# Reshaping a nanobody against an mRNA interferase

A lone tryptophan sits in this binding site, on one of the strands that lie between a helix and a group of charged loops. The target is an mRNA interferase from Actinomycetota, possibly just one domain of it, and the binder is a 123-residue nanobody.

Target sequence: MNPGTIWYAKPDPTVGREQTGRRPVLVVSSSDFARNIPDLVVAVPLTSRDRGLRHHISVVGDDTNLESETWALCEQVRAISRSRLDRMVGTVDRATLEAVRGVIATFLDL

Starting nanobody: QVQLQESGGGLVQAGGSLRLSCTTSGLTSDYYILSWFRQAPGEEREFVGAIVAISDSTDYADSVKGRFTISRDNAKNTFYLQMNSLKTEDTAVYYCAARNLNSRSSGKIYQYWGQGTQVTVSS

A model of the two together, with the target as the first chain:
Amino acid sequence: MNPGTIWYAKPDPTVGREQTGRRPVLVVSSSDFARNIPDLVVAVPLTSRDRGLRHHISVVGDDTNLESETWALCEQVRAISRSRLDRMVGTVDRATLEAVRGVIATFLDL
Amino acid sequence: QVQLQESGGGLVQAGGSLRLSCTTSGLTSDYYILSWFRQAPGEEREFVGAIVAISDSTDYADSVKGRFTISRDNAKNTFYLQMNSLKTEDTAVYYCAARNLNSRSSGKIYQYWGQGTQVTVSS
């Protein structure tokens, strides 16, 4: 899974109240992570709801293929099983990927 | 209010160097992408390069890679475009711009723009 790609992800079956709908996610894990830990990706959920929070980063790129304005929920970064990635939707531009990664880095005091 | 102001434009011979400055005010955090654009007469405005403020990651248009460098001086609220090995094709009005990471206007990715500074590269 390449960083900067957008996928629909199946719901996590271990969350008992999770809805059955697919959720778009942005892959932020590195190529090195993918090579060394192939069963997981680190990803950020995407939403079409703007809550005005500065750490919700507007998703930009010519090839996102998203139909509406979309934000990356950086505080919800998580590892997910690669098997949950259902369908690739598109890609974000490099600046968007680096902004999302940069915000997450501040959460980790890096 | 966020304001951007370019300086440092002028006339320079081909092969020469020039440094543009963009002084920012009202940017109270690093949650911005700071970019340079340029526009020659009769042409569409084109992307030159960007710096992601929170990480200092940079990106450049292919036409300027290896010749142009973007940097920041946070103490001066200023970011720069260092232009080396200038060509006559680099002649344009250069604009600095800022994009808030959270916000987006329909059809306008960058919310704040400077007034522009002329760069003229003579042969």
């Amino acid at each position: 899974m390449n960083p900067g790609t957008i996928w629909y992800a199946k719901p996590d079956p271990t969350v008992g109240r999770e809805q059955t709908g697919r959720r778009p996610v942005l892959v932020v894990s590195s190529s090195d992570f993918a090579r060394n830990i192939p069963d997981l990706v680190v990803a950020v959920p995407l939403t079409s709801r703007d809550r005005g929070l500065r750490h919700h980063i507007s998703v930009v790129g010519d090839d996102t293929n998203l139909e509406s304005e979309t934000w990356a929920l950086c505080e919800q970064v998580r590892a997910i099983s690669r098997s949950r990635l259902d369908r690739m939707v598109g890609t974000v531009d490099r600046a968007t990927l680096e902004a999302v990664r940069g915000v997450i880095a501040t959460f980790l005091d890096l | 209010q966020v304001q951007l102001q370019e300086s440092g434009g002028g006339l320079v011979q081909a092969g020469g160097s020039l440094r543009l400055s963009c002084t920012t005010s009202g940017l109270t955090s690093d949650y911005y992408i700071l970019s340079w654009f340029r526009q020659a007469p009769g042409e569409e405005r084109e992307f030159v390069g960007a710096i992601v403020a929170i990480s200092d990651s940079t990106d450049y248009a292919d036409s300027v890679k290896g010749r142009f460098t973007i940097s920041r001086d946070n103490a001066k609220n200023t970011f720069y475009l260092q232009m080396n090995s200038l060509k006559t094709e680099d002649t344009a009005v250069y604009y600095c711009a800022a994009r808030n990471l959270n916000s987006r206007s329909s059809g306008k990715i960058y919310q704040y723009w400077g007034q522009g500074t002329q760069v003229t590269v003579s042969s």

Every structure and binding change here comes from computer prediction, with nothing measured at the bench. Numbering runs sequentially along each chain, not by an antibody scheme.

At the start, the nanobody's CDR2 loop lies against the target helix running from Arg94 to Thr106. CDR3 follows the target strand around Ser58 and reaches the tryptophan, Trp71, while CDR1 touches both the helix and a loop. Each step edits the template, meaning the best nanobody so far, and is compared with it.

## Step 1: Tyr31Thr

Q: Tyr31 in CDR1 rests against the target's Arg54 and Val103. Does Tyr31Thr favour or disfavour binding?

A: It strongly disfavours predicted binding, and no reliable complex emerges. Threonine is probably too short to replace a ring that spans the target's loop and helix.

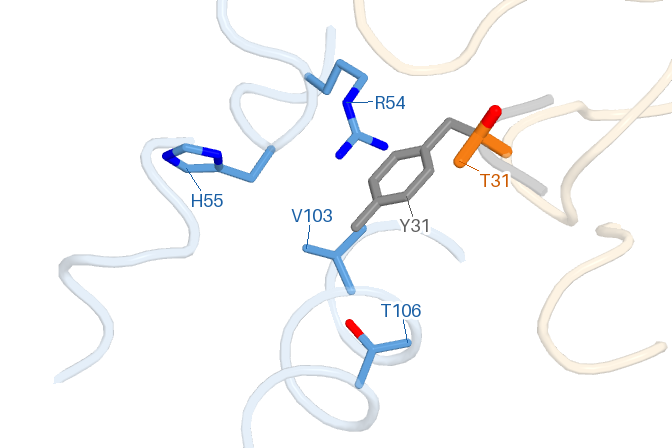
Tyr31Thr near target Arg54 and Val103, with the old side chain gray, the new one orange and the target's residues blue. Each close-up shows one of several predicted models, with close polar atoms joined by dashes; the description keeps to bonds found in a majority of the models.

## Step 2: Asn102Thr

Q: Asn102 in CDR3 hydrogen-bonds to the backbone of target Leu53 and His56, packs against Arg54, and bonds to Trp71 through its own backbone. Is Asn102Thr favourable or unfavourable?

A: Unfavourable, in the prediction. Threonine keeps only the packing on target Arg54. Its hydroxyl apparently cannot stand in for an amide that fits the loop's backbone.

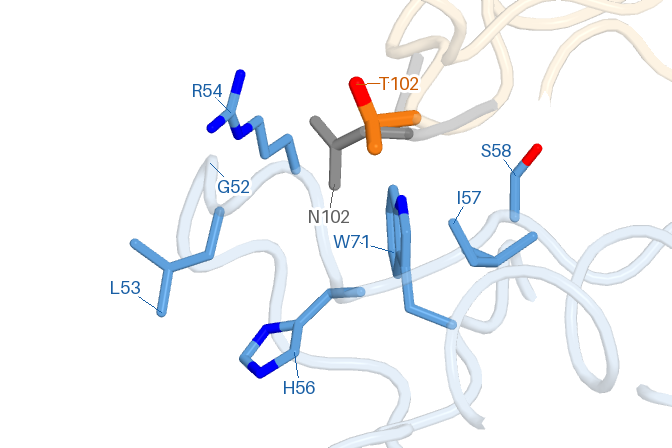
Asn102Thr beside target Leu53, Arg54, His56 and Trp71.

## Step 3: Ile54Gln, Ser55Thr and Ser105Tyr

Q: In CDR2, Ile54 covers target Gly102, Val103 and Thr106, and Ser55 grazes Glu98 and Gly102. Ser105 in CDR3 brushes target Glu69. What follows from Ile54Gln, Ser55Thr and Ser105Tyr together?

A: Greatly reduced predicted binding, with no dependable pose. Putting polar glutamine on a largely nonpolar stretch of helix is a plausible cause, but the edits cannot be separated.

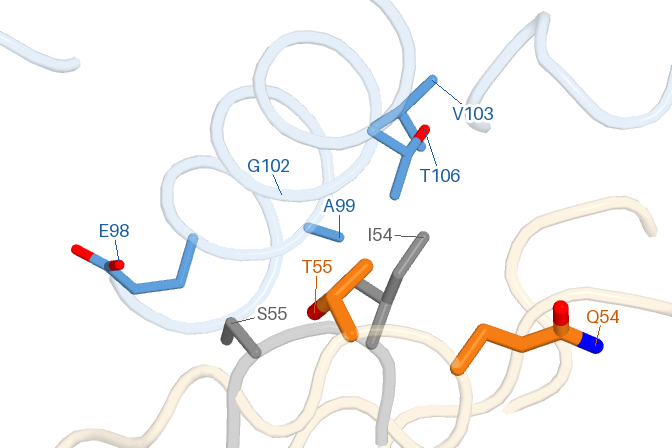
Ile54Gln and Ser55Thr by target Glu98, Gly102, Val103 and Thr106.

## Step 4: Ser55Glu, Thr58Tyr and Leu101Phe

Q: In CDR2, Ser55 skims target Glu98 and Gly102, while Thr58 has no stable partner. Leu101 in CDR3 packs against target Ile57 and Ala99 and pairs backbones with Ser58. What affinity change is expected from Ser55Glu, Thr58Tyr and Leu101Phe?

A: A large predicted decrease, and the nanobody's placement becomes uncertain. Phenylalanine may crowd the space between strand and helix, or the new glutamate may repel target Glu98.

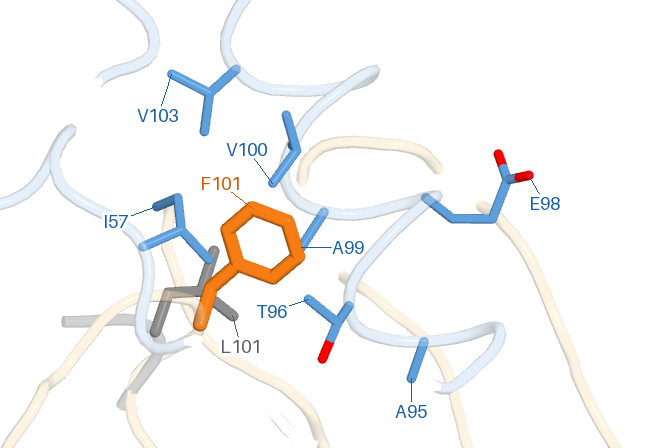
Leu101Phe, laid onto the template's pose, near target Ile57, Ala99 and Val103.

## Step 5: Arg99Gln

Q: Arg99 in CDR3 lies against target Val60 and hydrogen-bonds to Thr96 and the Ser58 backbone. Could Arg99Gln boost binding?

A: No, predicted binding falls sharply, and no convincing pose is found. Glutamine lacks arginine's reach and its positive charge, which may matter with target Asp93 nearby.

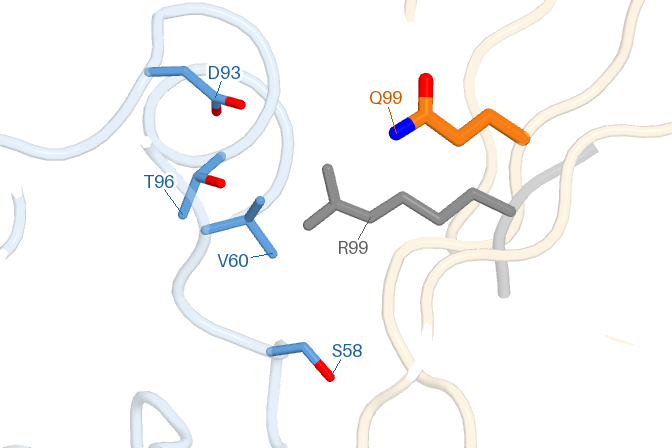
Arg99Gln among target Ser58, Val60, Asp93 and Thr96.

## Step 6: Ser57Ala

Q: Ser57 in CDR2 leans on target Glu98. Is binding lower or higher after Ser57Ala?

A: Higher, as modelled, so Ser57Ala enters the template. Alanine leans on the same residue, and the contacts offer no clear explanation. Perhaps it helps to shed a hydroxyl that has no bonding partner on the target.

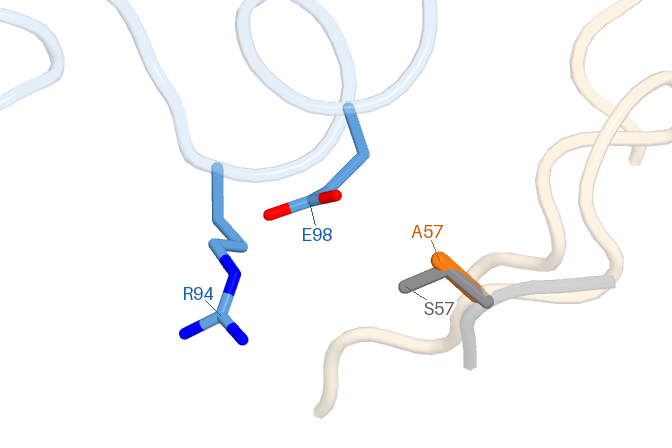
Ser57Ala next to target Arg94 and Glu98.

## Step 7: Leu101Ile

Q: Leu101 sits against target Ile57 and Ala99, its backbone paired with Ser58. Does Leu101Ile favour or disfavour binding?

A: It is predicted to do neither, and the template keeps leucine. Isoleucine preserves those contacts, as might be expected of an equally large aliphatic group. Nearby, the binder's Arg99 trades its bond to target Ser58 for a salt bridge with Asp93, and its Asn102 shifts a bond from target Leu53 to Arg54.

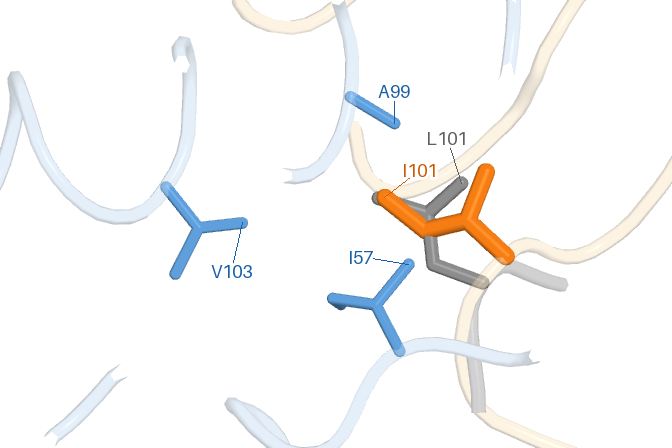
Leu101Ile against target Ile57, Ala99 and Val103.

## Step 8: Tyr31Thr

Q: Tyr31 still lies on target Arg54 and Val103. With Ala57 in the template, is Tyr31Thr favourable or unfavourable?

A: Very unfavourable, by the prediction. This time there is a pose to inspect, and threonine holds no lasting contact with the target. The binder's Asn102 also loses touch with target Gly52 and His56, suggesting that the ring helps seat CDR3 too.

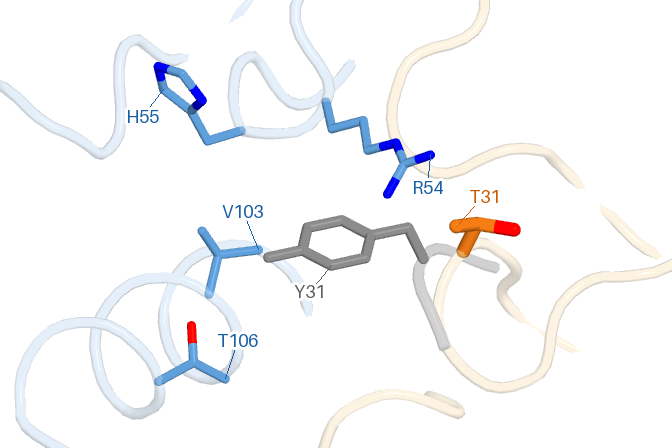
Tyr31Thr near target Arg54, His55, Val103 and Thr106.

## Step 9: Ser29Asp, Leu101Ile and Ile109Glu

Q: Ser29 in CDR1 just reaches target Arg54. In CDR3, Leu101 packs on target Ile57 and Ala99, and Ile109 on Val60. What is the consequence of Ser29Asp, Leu101Ile and Ile109Glu?

A: Reduced predicted binding. Asp29 forms a salt bridge with target Arg54, and Ile101 keeps leucine's contacts. Glu109 still meets target Val60 but brings a negative charge close to Asp93. Since Leu101Ile alone looks neutral, that repulsion is the leading suspect, though it is not isolated.

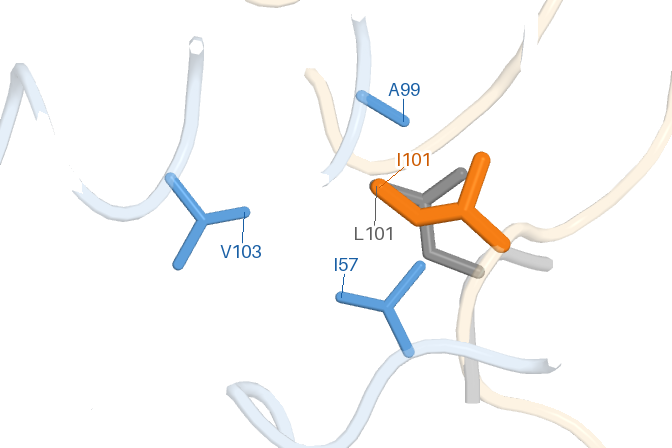
Leu101Ile with target Ile57, Ala99 and Val103.

## Step 10: Ser55Asn

Q: Ser55 makes only glancing contact with target Glu98 and Gly102. What affinity change is expected from Ser55Asn?

A: A predicted increase, and Asn55 joins Ala57 in the template. The amide hydrogen-bonds to the backbone of target Glu98, probably because it reaches farther than serine. The interface also resettles: the binder's Thr58, Leu101 and Asn102 gain bonds to target Arg94, Ser58 and Gly52 respectively, while its Arg99 lets go of Ser58, Val60 and Thr96.

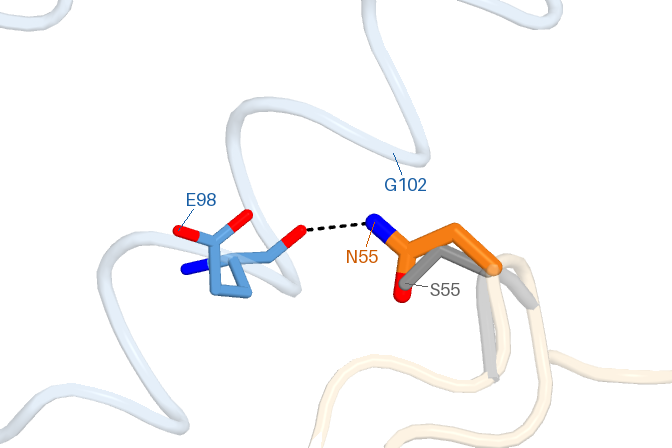
Ser55Asn beside target Glu98 and Gly102.

## Step 11: Asp59Gly, Leu101Ile and Asn102Ser

Q: Asp59, by CDR2, packs against target Arg94, and Leu101 against Ile57 and Ala99. Asn102 now bonds to target Gly52, Leu53, Ser58 and Trp71. Could Asp59Gly, Leu101Ile and Asn102Ser boost binding?

A: No, they are predicted to reduce it. Ile101 keeps its packing, but Gly59 scarcely reaches target Arg94. Ser102 bonds to target Arg54 and Trp71 while giving up Gly52, Leu53 and Ser58, and the binder's Arg104 loses a salt bridge to target Asp50. Either shortened side chain could be responsible.

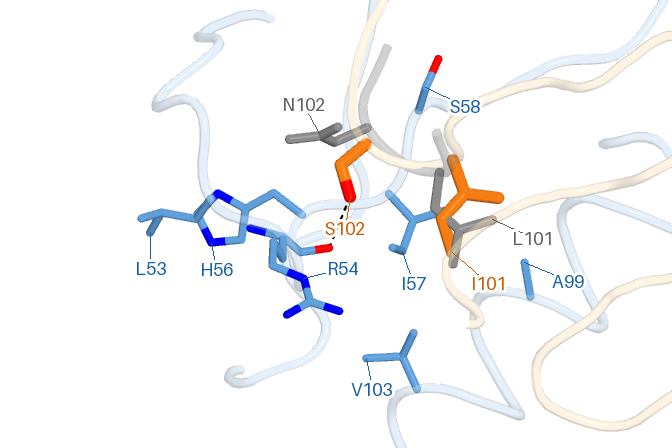
Asn102Ser and Leu101Ile along target Leu53, Arg54, Ile57, Ser58 and Ala99.

## Step 12: Asp59His

Q: Asp59 rests against target Arg94. Is binding lower or higher after Asp59His alone?

A: Lower, in the model. Histidine still packs there, but the binder's Thr58 loses its bond to target Arg94, and its Val52 slips off Ala95. A small acidic group probably suits the neighbouring arginine better than a mostly neutral ring does.

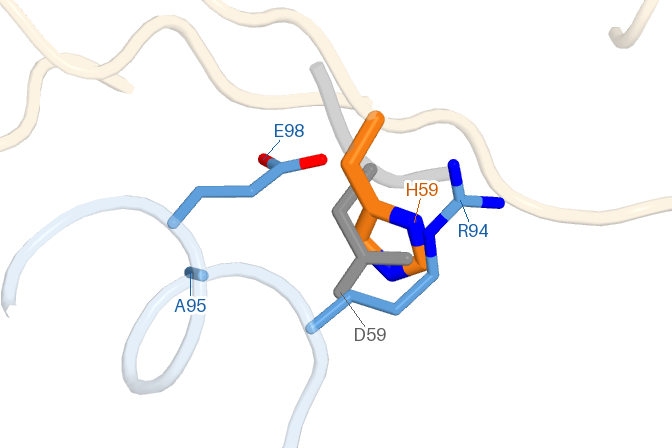
Asp59His by target Arg94, Ala95 and Glu98.

## Step 13: Asn102Gln

Q: Asn102 bonds to the backbone of target Gly52 and Leu53, and through its own backbone to Ser58 and Trp71. Does Asn102Gln favour or disfavour binding?

A: It heavily disfavours predicted binding. Glutamine engages only target Arg54, and across the interface the binder's Ile54 comes off target Val103 and Thr106. One extra methylene seems to misplace the amide and disturb the whole fit. Together with the threonine and serine variants, this points to a need for asparagine's exact shape.

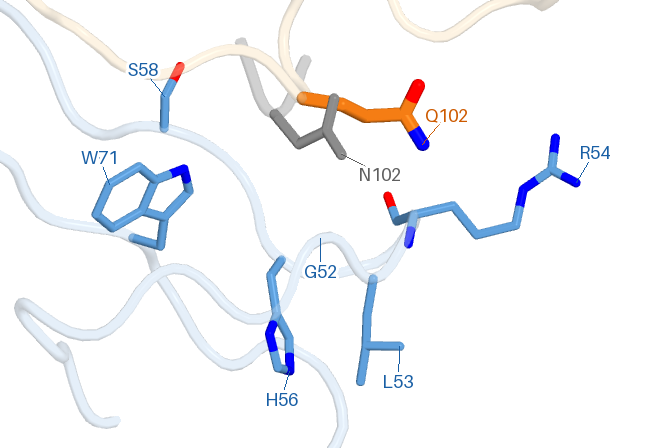
Asn102Gln near target Gly52, Leu53, Arg54, Ser58 and Trp71.

## Step 14: Ile33Asn, Val52Ser and Leu101Tyr

Q: Ile33 in CDR1 now only brushes target Ala95. Val52 in CDR2 packs on target Ala95, Glu98 and Ala99, and Leu101 on Ile57 and Ala99. Are Ile33Asn, Val52Ser and Leu101Tyr favourable or unfavourable?

A: Highly unfavourable as computed, with no trustworthy pose. All three add polar groups around the helix's alanines, and tyrosine adds bulk as well. Disrupted hydrophobic packing is a likely reason, though no single edit can be blamed.

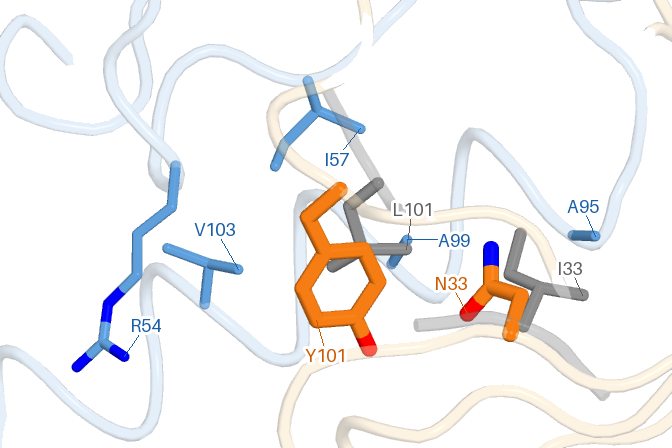
Leu101Tyr and Ile33Asn, laid onto the template's pose, near target Ile57, Ala95 and Ala99.

## Step 15: Ser29Asp, Asn100Arg and Ser103Ala

Q: Ser29 grazes target Arg54. In CDR3, Asn100 has no regular contact with the target, and Ser103 bonds to Ser58 through its backbone. What follows from Ser29Asp, Asn100Arg and Ser103Ala?

A: Enhanced predicted binding, and all three enter the template. Asp29 makes a salt bridge with target Arg54, Arg100 just touches that residue, and Ala103 keeps the backbone bond. The salt bridge is a tempting explanation, but it also forms in step 9, where predicted binding falls, so the credit stays with the group.

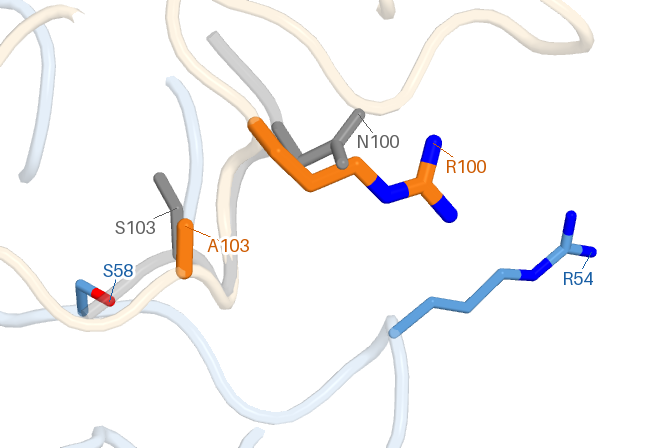
Ser103Ala and Asn100Arg with target Arg54 and Ser58.

## Step 16: Ile109Tyr

Q: Ile109 packs against target Val60. What affinity change is expected from Ile109Tyr?

A: None to speak of in the prediction, so isoleucine stays. Tyrosine keeps the packing and hydrogen-bonds to the backbone of target Gly61. The binder's Arg99 gains a salt bridge to target Asp93 while its Arg104 loses one to Glu69, and these changes may simply cancel.

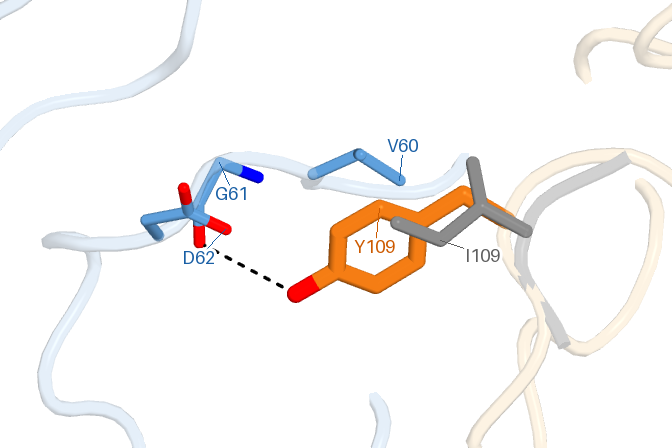
Ile109Tyr beside target Val60, Gly61 and Asp62.

## Step 17: Ala103Trp, Ser105Gly and Ser106Ile

Q: In CDR3, Ala103 bonds to target Ser58 through its backbone. Ser105 and Ser106 do the same with Glu69, which Ser106 also holds by its hydroxyl. Could Ala103Trp, Ser105Gly and Ser106Ile boost binding?

A: No, predicted binding drops. Trp103 and Gly105 keep their backbone bonds, and Trp103 adds one to target Trp71. Ile106, however, merely packs on target Glu69, and the binder's Arg104 loses its salt bridge there. Stripping that carboxylate of polar partners may be the cost, although the edits are not tested separately.

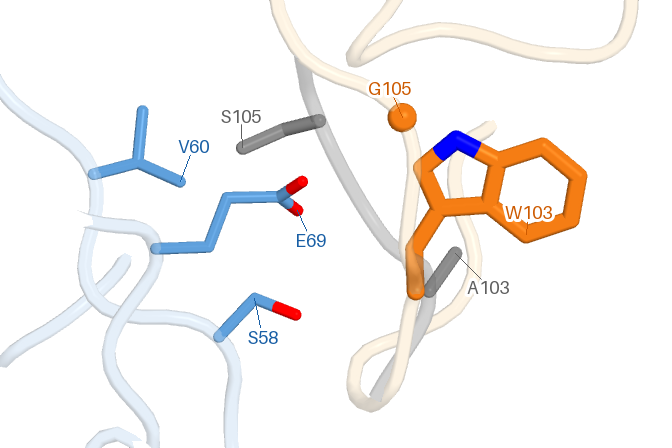
Ala103Trp and Ser105Gly near target Ser58, Val60 and Glu69.

## What this target wants

The best design is the template from step 15, carrying Ser29Asp, Ser55Asn, Ser57Ala, Asn100Arg and Ser103Ala. It has a confidently modelled interface and is predicted to bind far better than the starting nanobody.

Final nanobody: QVQLQESGGGLVQAGGSLRLSCTTSGLTDDYYILSWFRQAPGEEREFVGAIVAINDATDYADSVKGRFTISRDNAKNTFYLQMNSLKTEDTAVYYCAARRLNARSSGKIYQYWGQGTQVTVSS

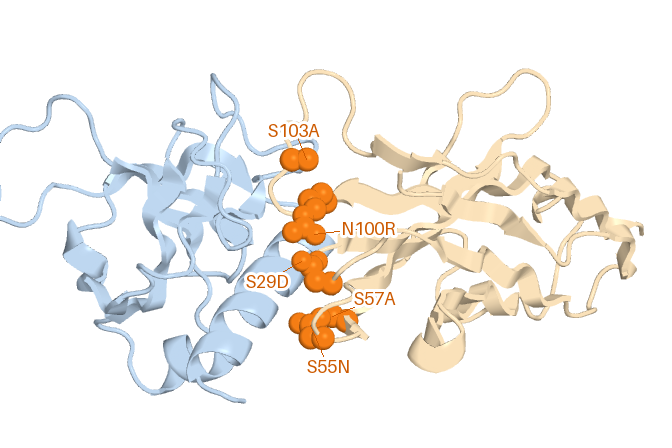
The final complex, with the target pale blue, the binder pale orange and the side chains that differ from the start as orange spheres.

The predictions favour keeping three binder residues above all: Tyr31 across target Arg54 and Val103, Arg99 reaching to target Val60 and Thr96, and Asn102 fitted to the backbone of the target's Gly52 loop. Every replacement tried alone at these positions lowers predicted binding.

Along the target helix, they favour aliphatic side chains at binder positions 33, 52, 54 and 101, though the evidence comes mostly from combined edits. At the rim, single edits support alanine at 57, asparagine at 55 and aspartate at 59. The best design also matches the target's charges, with Asp29 facing target Arg54, Arg104 facing target Asp50 and Glu69, and Ser106 lending Glu69 a hydroxyl.

There appears to be room for isoleucine at binder position 101 and tyrosine at 109. The combined edits argue, more tentatively, for avoiding aromatic bulk at 101, polar groups on the helix's nonpolar face, and negative charge next to target Asp93 or Glu98.